# Mutating a nanobody against a stress responsive alpha/beta barrel protein

The target is a stress responsive alpha/beta barrel protein from Sphingobacteriaceae.

Target sequence: MNKELLHSVLFWLDPALPAEEVENFKGFFEELEKIPTVKKLQFGRAASTGERAVVDNSFTYSMVATFASLEDHDSYQEDDLHHRAIEKYSKYWTKVVVHDMLVI

Starting nanobody, numbered sequentially along the chain: QVQLQESGGGLVQAGGSLRLSCAASGRTRSIDETAWFRQTPGKEREFVAAIDWHYGMALYADSVKGRLTISRGNAKNTVSLQMNVLKPDDTAVYYCAALLYKGGVYWTYWGQGTQVTVSS

A model of the two together, with the target as the first chain:
Amino acid sequence: MNKELLHSVLFWLDPALPAEEVENFKGFFEELEKIPTVKKLQFGRAASTGERAVVDNSFTYSMVATFASLEDHDSYQEDDLHHRAIEKYSKYWTKVVVHDMLVI
Amino acid sequence: QVQLQESGGGLVQAGGSLRLSCAASGRTRSIDETAWFRQTPGKEREFVAAIDWHYGMALYADSVKGRLTISRGNAKNTVSLQMNVLKPDDTAVYYCAALLYKGGVYWTYWGQGTQVTVSS
Repeated sequence: MNKELLHSVLFWLDPALPAEEVENFKGFFEELEKIPTVKKLQFGRAASTGERAVVDNSFTYSMVATFASLEDHDSYQEDDLHHRAIEKYSKYWTKVVVHDMLVI
Repeated sequence: QVQLQESGGGLVQAGGSLRLSCAASGRTRSIDETAWFRQTPGKEREFVAAIDWHYGMALYADSVKGRLTISRGNAKNTVSLQMNVLKPDDTAVYYCAALLYKGGVYWTYWGQGTQVTVSS
């Protein structure tokens, strides 16, 4: 039985970007959610949940994509839409962190 | 199904610079990471630097930080290693490697290597 995969990505955008360009960055996620193997994709800005030692809300945007399997995640990574979205938006970020979780 | 070709090696005096290039062909869209390793005779290969193909994030061995820069080239499917302030200890065969994570398994493809010699 295939386990679902949650693909979590944190993006730090270039601090020199104007606010308009930071807002335009959501277009990246809007392109990614069109990829056929994406079961669900949610994205947003860092929340104001508090400044505690275990909380890192320093990122600009976060996304979580759900895949039905590792194979579907691999297919997403190789999709033309993924490559084109990366090419168009890669100039926006200065740091990226990925956490991949197999759902148990 | 991935083939790699290194270029840019040669002889340089200490304090000089070289730019290595790694050109990939075949199923290059599957590459997750391209890395550089180096090896001197009688020793194991040593990690030098790597770059993620998806987001462009770079990682460096502590021994080369500040002197070497890995980047994606403007030409399709190339990765460059800019080597500055070279020392005799940097003398080695430099190999590029493509790392693919597919189907729960890591696959590694190696180039044939390019010699870098740094003279005193």

Every structure and binding outcome here comes from computation, and none from experiment.

## The CDR2 tyrosine and the target's acidic residues

Round 1 makes the mutation Y55→I in the nanobody's CDR2, and the predicted effect is negative. In the starting design, Y55 nestles against the target's F11, I86, W93, V96 and V98, and makes a backbone hydrogen bond to W93. With isoleucine, the nanobody can no longer be placed reliably on the target. Isoleucine is hydrophobic too, but it probably cannot cover this patch as a broad ring does. The starting design remains the parent sequence, the best so far and the base for the next mutation.

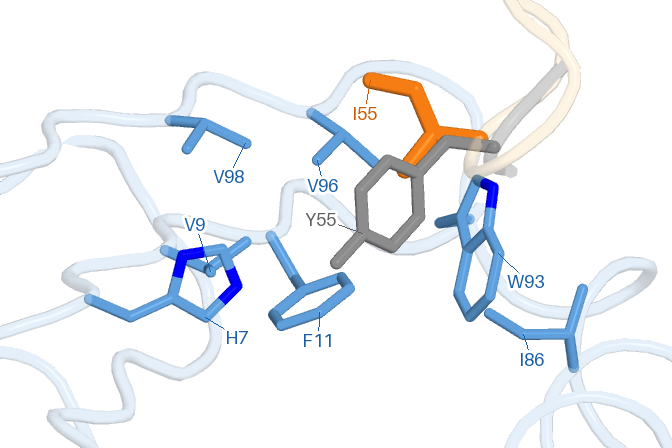
Y55→I laid onto the parent's pose, with the old side chain in gray, the new one in orange, and target residues including F11, I86 and W93 in blue. These views use one predicted model apiece and draw its polar contacts as dashes; some don't hold up in repeat predictions, and the text doesn't count them.

Round 2 reverses a charge in CDR3 with K102→E, also with a negative predicted effect. The lysine forms a salt bridge with the target's E78, and the variant has no dependable binding mode. A glutamate here would face a like charge, so repulsion is a reasonable explanation.

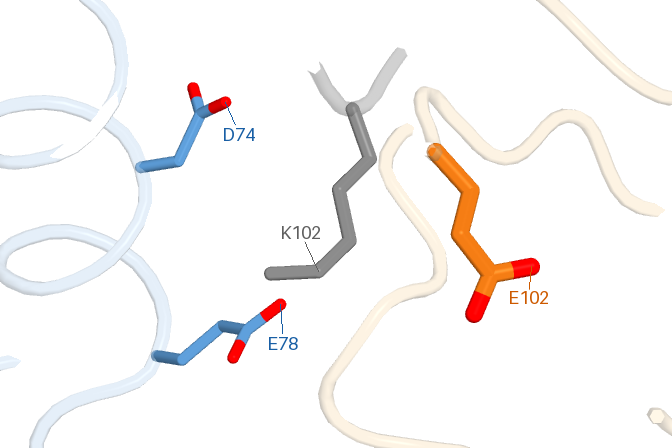
K102→E beside the target's D74 and E78.

In round 3, R29→L in CDR1 has a negative predicted effect. R29 pairs with the target's D80 in a salt bridge and lies against its H83. Leucine could in principle supply nonpolar contact, but it has no charge to offer the aspartate. That may be why the variant's position on the target becomes uncertain.

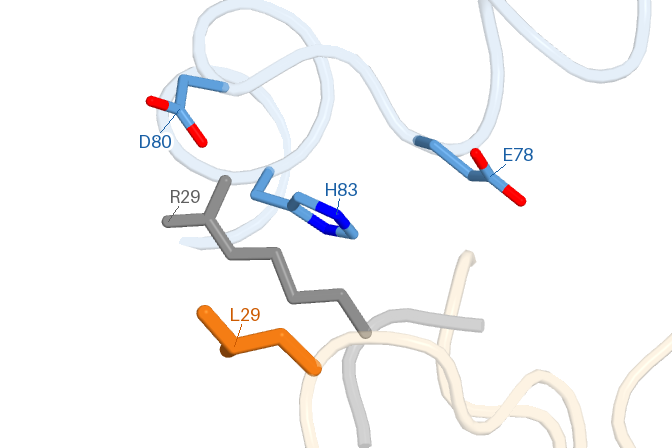
R29→L with the target's E78, D80 and H83.

Round 4 tries R29→H, and the predicted effect is again negative, with no convincing complex. Histidine is polar, but it is shorter than arginine and mostly uncharged at neutral pH, making it an unlikely replacement in the salt bridge to the target's D80.

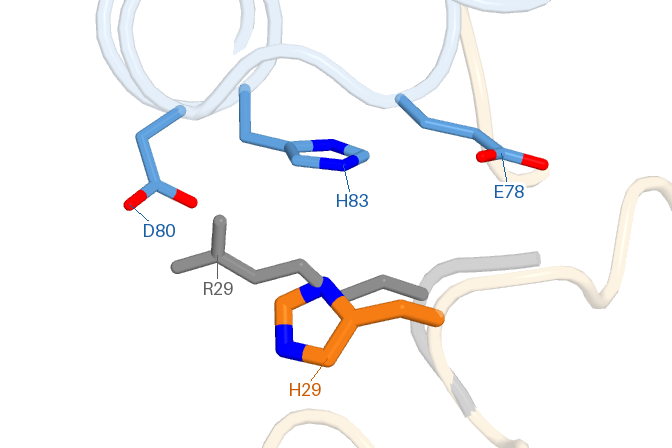
R29→H near target residues E78, D80 and H83.

The neighboring CDR1 position changes in round 5, where S30→Y comes out negative in the prediction. The serine hydrogen bonds to the target's E78, while the tyrosine variant has no clear placement. Both side chains carry a hydroxyl, but tyrosine holds it at the far end of a bulky ring, which may not fit this spot.

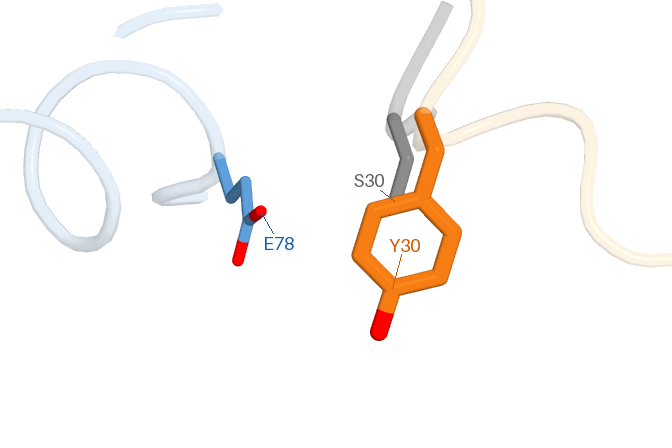
S30→Y and the target's E78.

Round 6 combines Y55→V in CDR2 with K102→D in CDR3. Their joint predicted effect is negative. The pair removes the ring from the target's hydrophobic patch and puts an acid in place of the lysine that pairs with the target's E78. No trustworthy pose remains, and the share due to each mutation cannot be separated.

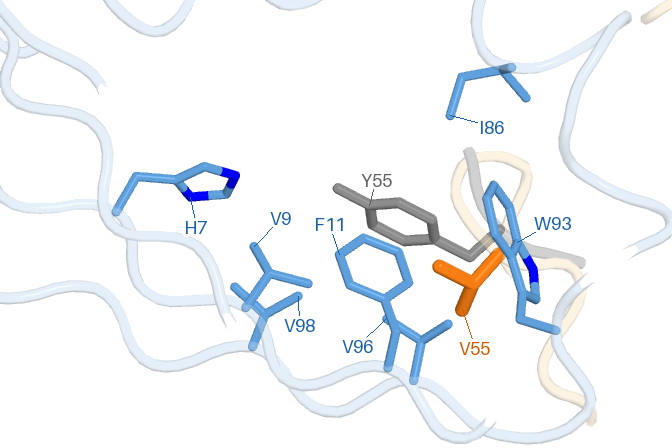
Y55→V overlaid on the parent's pose, among target residues including F11, I86, W93 and V96.

For Y101→H, the CDR3 mutation of round 7, the predicted effect is neutral. The tyrosine only grazes the target's D74, and the histidine brushes D74 and E78 just as lightly. Neither ring seems to contribute much to the interface, and the parent sequence keeps Y101.

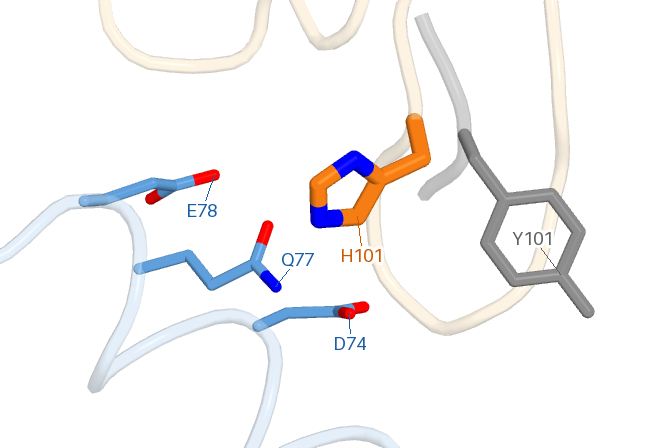
Y101→H with the target's D74, Q77 and E78.

Round 8 brings R29→G to CDR1, with a negative predicted effect. Glycine has no side chain to reach the target's D80 or rest on its H83, and it may also loosen the loop. As with leucine and histidine here, the modelled complex is unreliable, which suggests that arginine's combination of reach and charge matters.

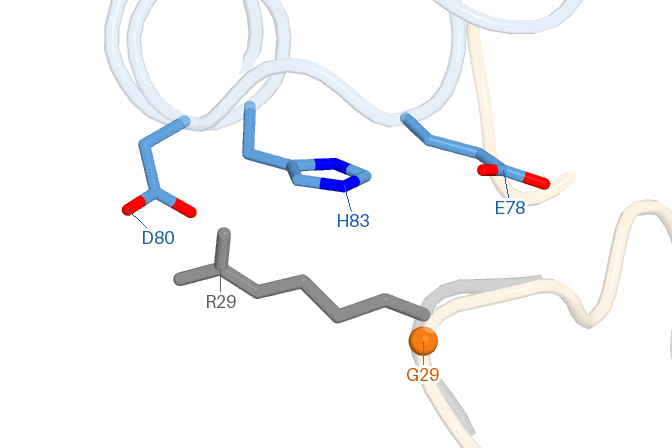
R29→G alongside the target's E78, D80 and H83.

## CDR2 across the target's strands and helices

Round 9 changes two CDR2 residues, Y55→R and M57→D, and the predicted effect is negative. In the parent sequence, Y55 covers the hydrophobic patch while M57 lies along the target's strand residues T94 and K95. The variant finds no well-defined position. Burying charged groups means stripping away their water, a plausible cost here, though neither mutation is tested alone.

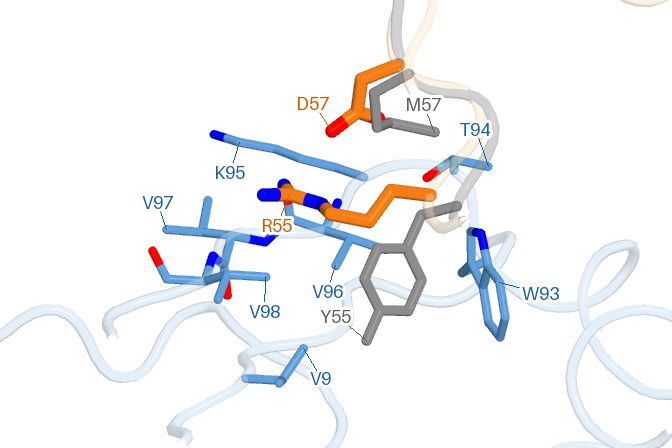
Y55→R and M57→D laid onto the parent's pose, with the target's V9 and W93 through V98.

Y55→H follows in round 10, and its predicted effect is negative. Histidine keeps an aromatic ring where tyrosine meets the target's F11, W93 and their aliphatic neighbors, yet the nanobody's placement becomes doubtful. Read alongside the isoleucine result, this suggests that the patch needs a large, fairly nonpolar ring, and that histidine is too small or too polar.

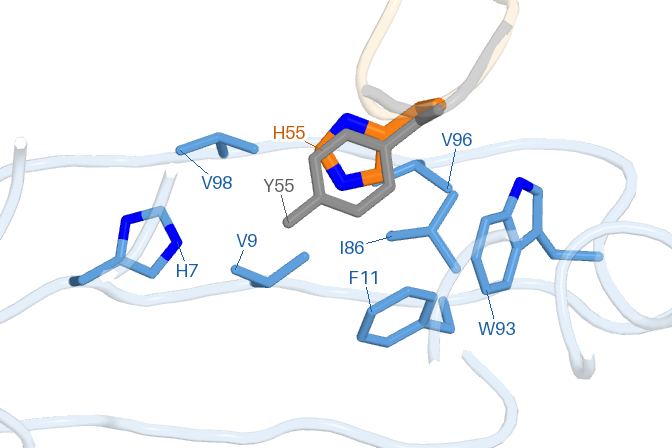
Y55→H overlaid on the parent's pose, with target residues including F11, I86, W93 and V98.

Round 11 pairs H54→L in CDR2 with K102→R in CDR3, and the predicted effect is positive. H54 rests against the target's Q77, whereas L54 contacts its H83 and I86, bringing a nonpolar side chain to the edge of the patch that Y55 covers. R102 keeps the salt bridge to the target's E78 and also lies against both D74 and E78, as arginine's broad, flat charged group is well shaped to do. Either mutation or both could be responsible, and both enter the new parent sequence.

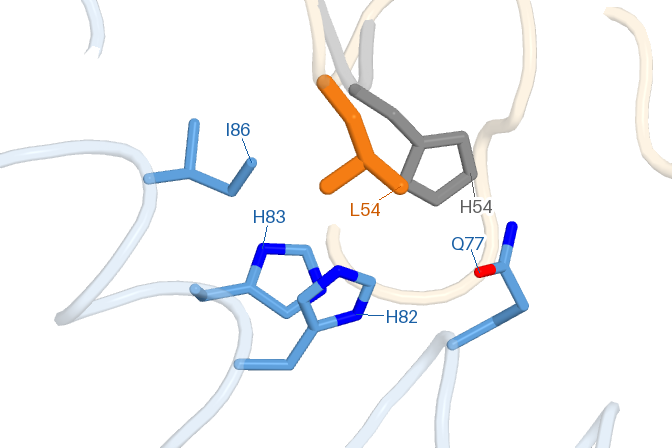
H54→L with the target's Q77, H82, H83 and I86.

In round 12, the CDR2 mutation M57→Q is predicted to be neutral. Methionine now touches the target's T94, K95 and V96. Glutamine keeps the contact with K95 and hydrogen bonds to the backbone of V96, while elsewhere the nanobody's R29 gains a hydrogen bond to the backbone of the target's E78. The new polar contacts appear to balance the lost packing, and M57 stays in the parent sequence.

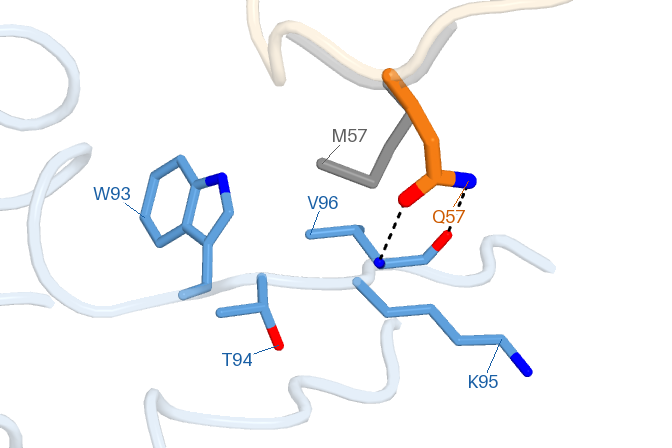
M57→Q beside target residues W93, T94, K95 and V96.

## CDR3 and the hydrophobic contacts of CDR2

Round 13 introduces L100→R in CDR3, with a positive predicted effect. The leucine has no consistent contact with the target, and the arginine only skims the target's E78. Meanwhile, the nanobody's S30 loses its hydrogen bond to that glutamate. These contacts do not explain the gain well, although extra positive charge near an acidic surface could help at a distance. R100 is carried forward.

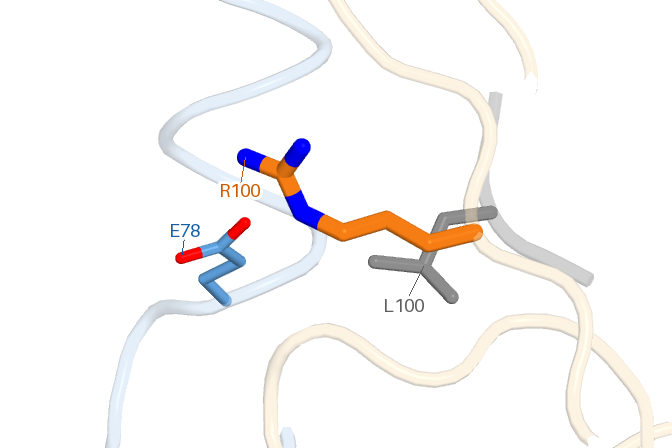
L100→R and the target's E78.

Round 14 makes Y55→V and M57→F together in CDR2, and the predicted effect is strongly negative. The parent sequence has Y55 on the hydrophobic patch and M57 along the target's T94, K95 and V96, but the variant cannot be positioned with any certainty. A new ring at position 57 apparently does not make up for losing the one at 55. What phenylalanine would do alone remains unknown.

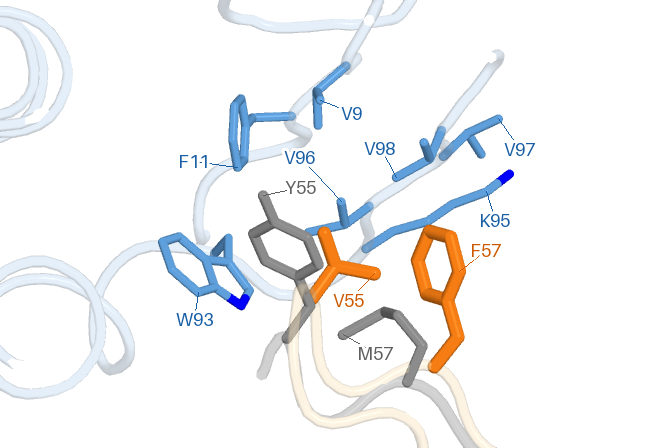
Y55→V and M57→F laid onto the parent's pose, with target residues including F11, W93, K95 and V96.

The predicted effect of W107→T, made in CDR3 in round 15, is positive. Neither the tryptophan nor the threonine keeps up any contact with the target, so the interface offers no direct explanation. A smaller side chain might change how the loop settles, but that is conjecture. T107 joins the parent sequence.

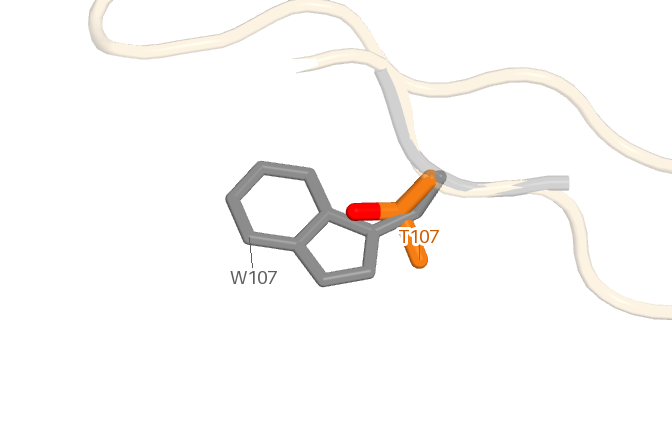
W107→T, with no target residue close enough to be drawn.

Round 16 shortens a CDR2 side chain with L54→V, and the predicted effect is large and negative. Leucine reaches both H83 and I86 on the target, while valine retains only I86. Valine is a carbon shorter and branches closer to the backbone, so it probably cannot span the two helix residues. Even a swap between similar hydrophobic residues can matter greatly when reach is at stake.

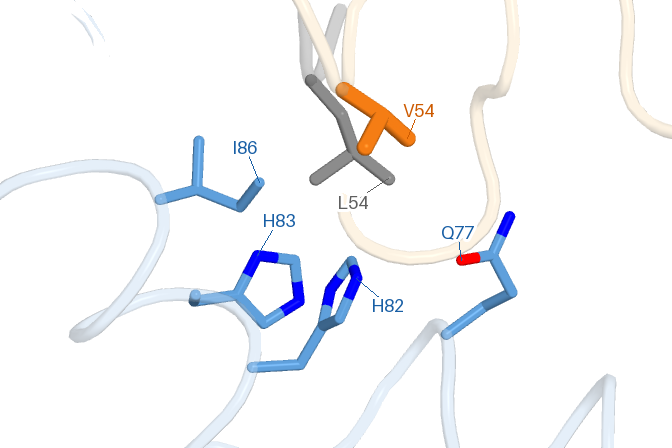
L54→V near the target's Q77, H82, H83 and I86.

## Along CDR1

Round 17 makes T34→I in CDR1, for a positive predicted effect. Position 34 has no lasting contact with the target before or after, so contacts do not account for the result. Isoleucine keeps threonine's branched shape while being larger and nonpolar, and it might improve packing within the nanobody. The parent sequence takes on I34.

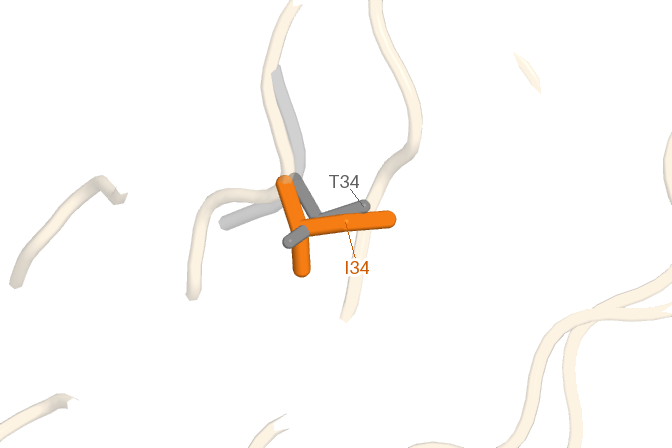
T34→I, with no target residue near enough to appear.

In round 18, R29→E reverses a CDR1 charge, and the predicted effect is negative. The arginine lies against the target's E78, D80 and H83 and forms a salt bridge with D80. Glutamate still touches E78 and H83 and adds a backbone hydrogen bond to H83, but the link to D80 is gone. Losing that charge pair is a likely cost shared by all the replacements tried here, and R29 is retained.

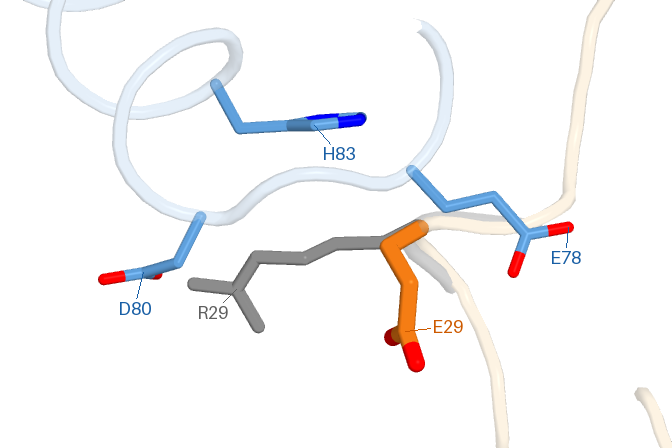
R29→E with target residues E78, D80 and H83.

## The whole interface

The best design overall is the parent sequence from round 17, carrying T34→I, H54→L, L100→R, K102→R and W107→T. Relative to the start, their combined predicted effect is strongly positive, and the interface is modelled with confidence.

Final nanobody: QVQLQESGGGLVQAGGSLRLSCAASGRTRSIDEIAWFRQTPGKEREFVAAIDWLYGMALYADSVKGRLTISRGNAKNTVSLQMNVLKPDDTAVYYCAALRYRGGVYTTYWGQGTQVTVSS

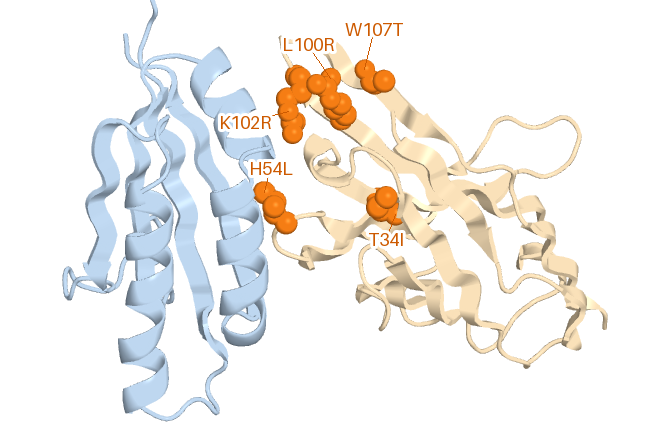
The final complex, with the target in pale blue, the nanobody in pale orange, and side chains that differ from the start as orange spheres.

The predictions favor a binder with a closely fitted hydrophobic center in CDR2. Y55 supplies a large aromatic ring for the target's F11, I86, W93, V96 and V98, and L54 supplies a nonpolar side chain long enough to reach its H83 and I86. Binder position 57, along the target's strand, is more accommodating, with methionine and glutamine faring about equally.

Around that center, they favor positive charge facing the target's acidic helical surface. In the final model, the nanobody's R29 pairs with the target's D80, its R27, R100 and R102 with the target's E78, and its framework K76 with the target's E87. The nanobody's G103 adds a backbone hydrogen bond to the target's D74. R27, K76 and G103 are never mutated, so their importance is inferred from the structure alone. Away from direct contact, I34 and T107 are favored for reasons that remain unclear.

On the binder, the predictions argue against replacing the tyrosine at 55 with a smaller or more polar residue, shortening the leucine at 54, putting a bulky tyrosine at 30, giving up the arginine at 29, or turning an acidic side chain toward the target's acids at 29 or 102.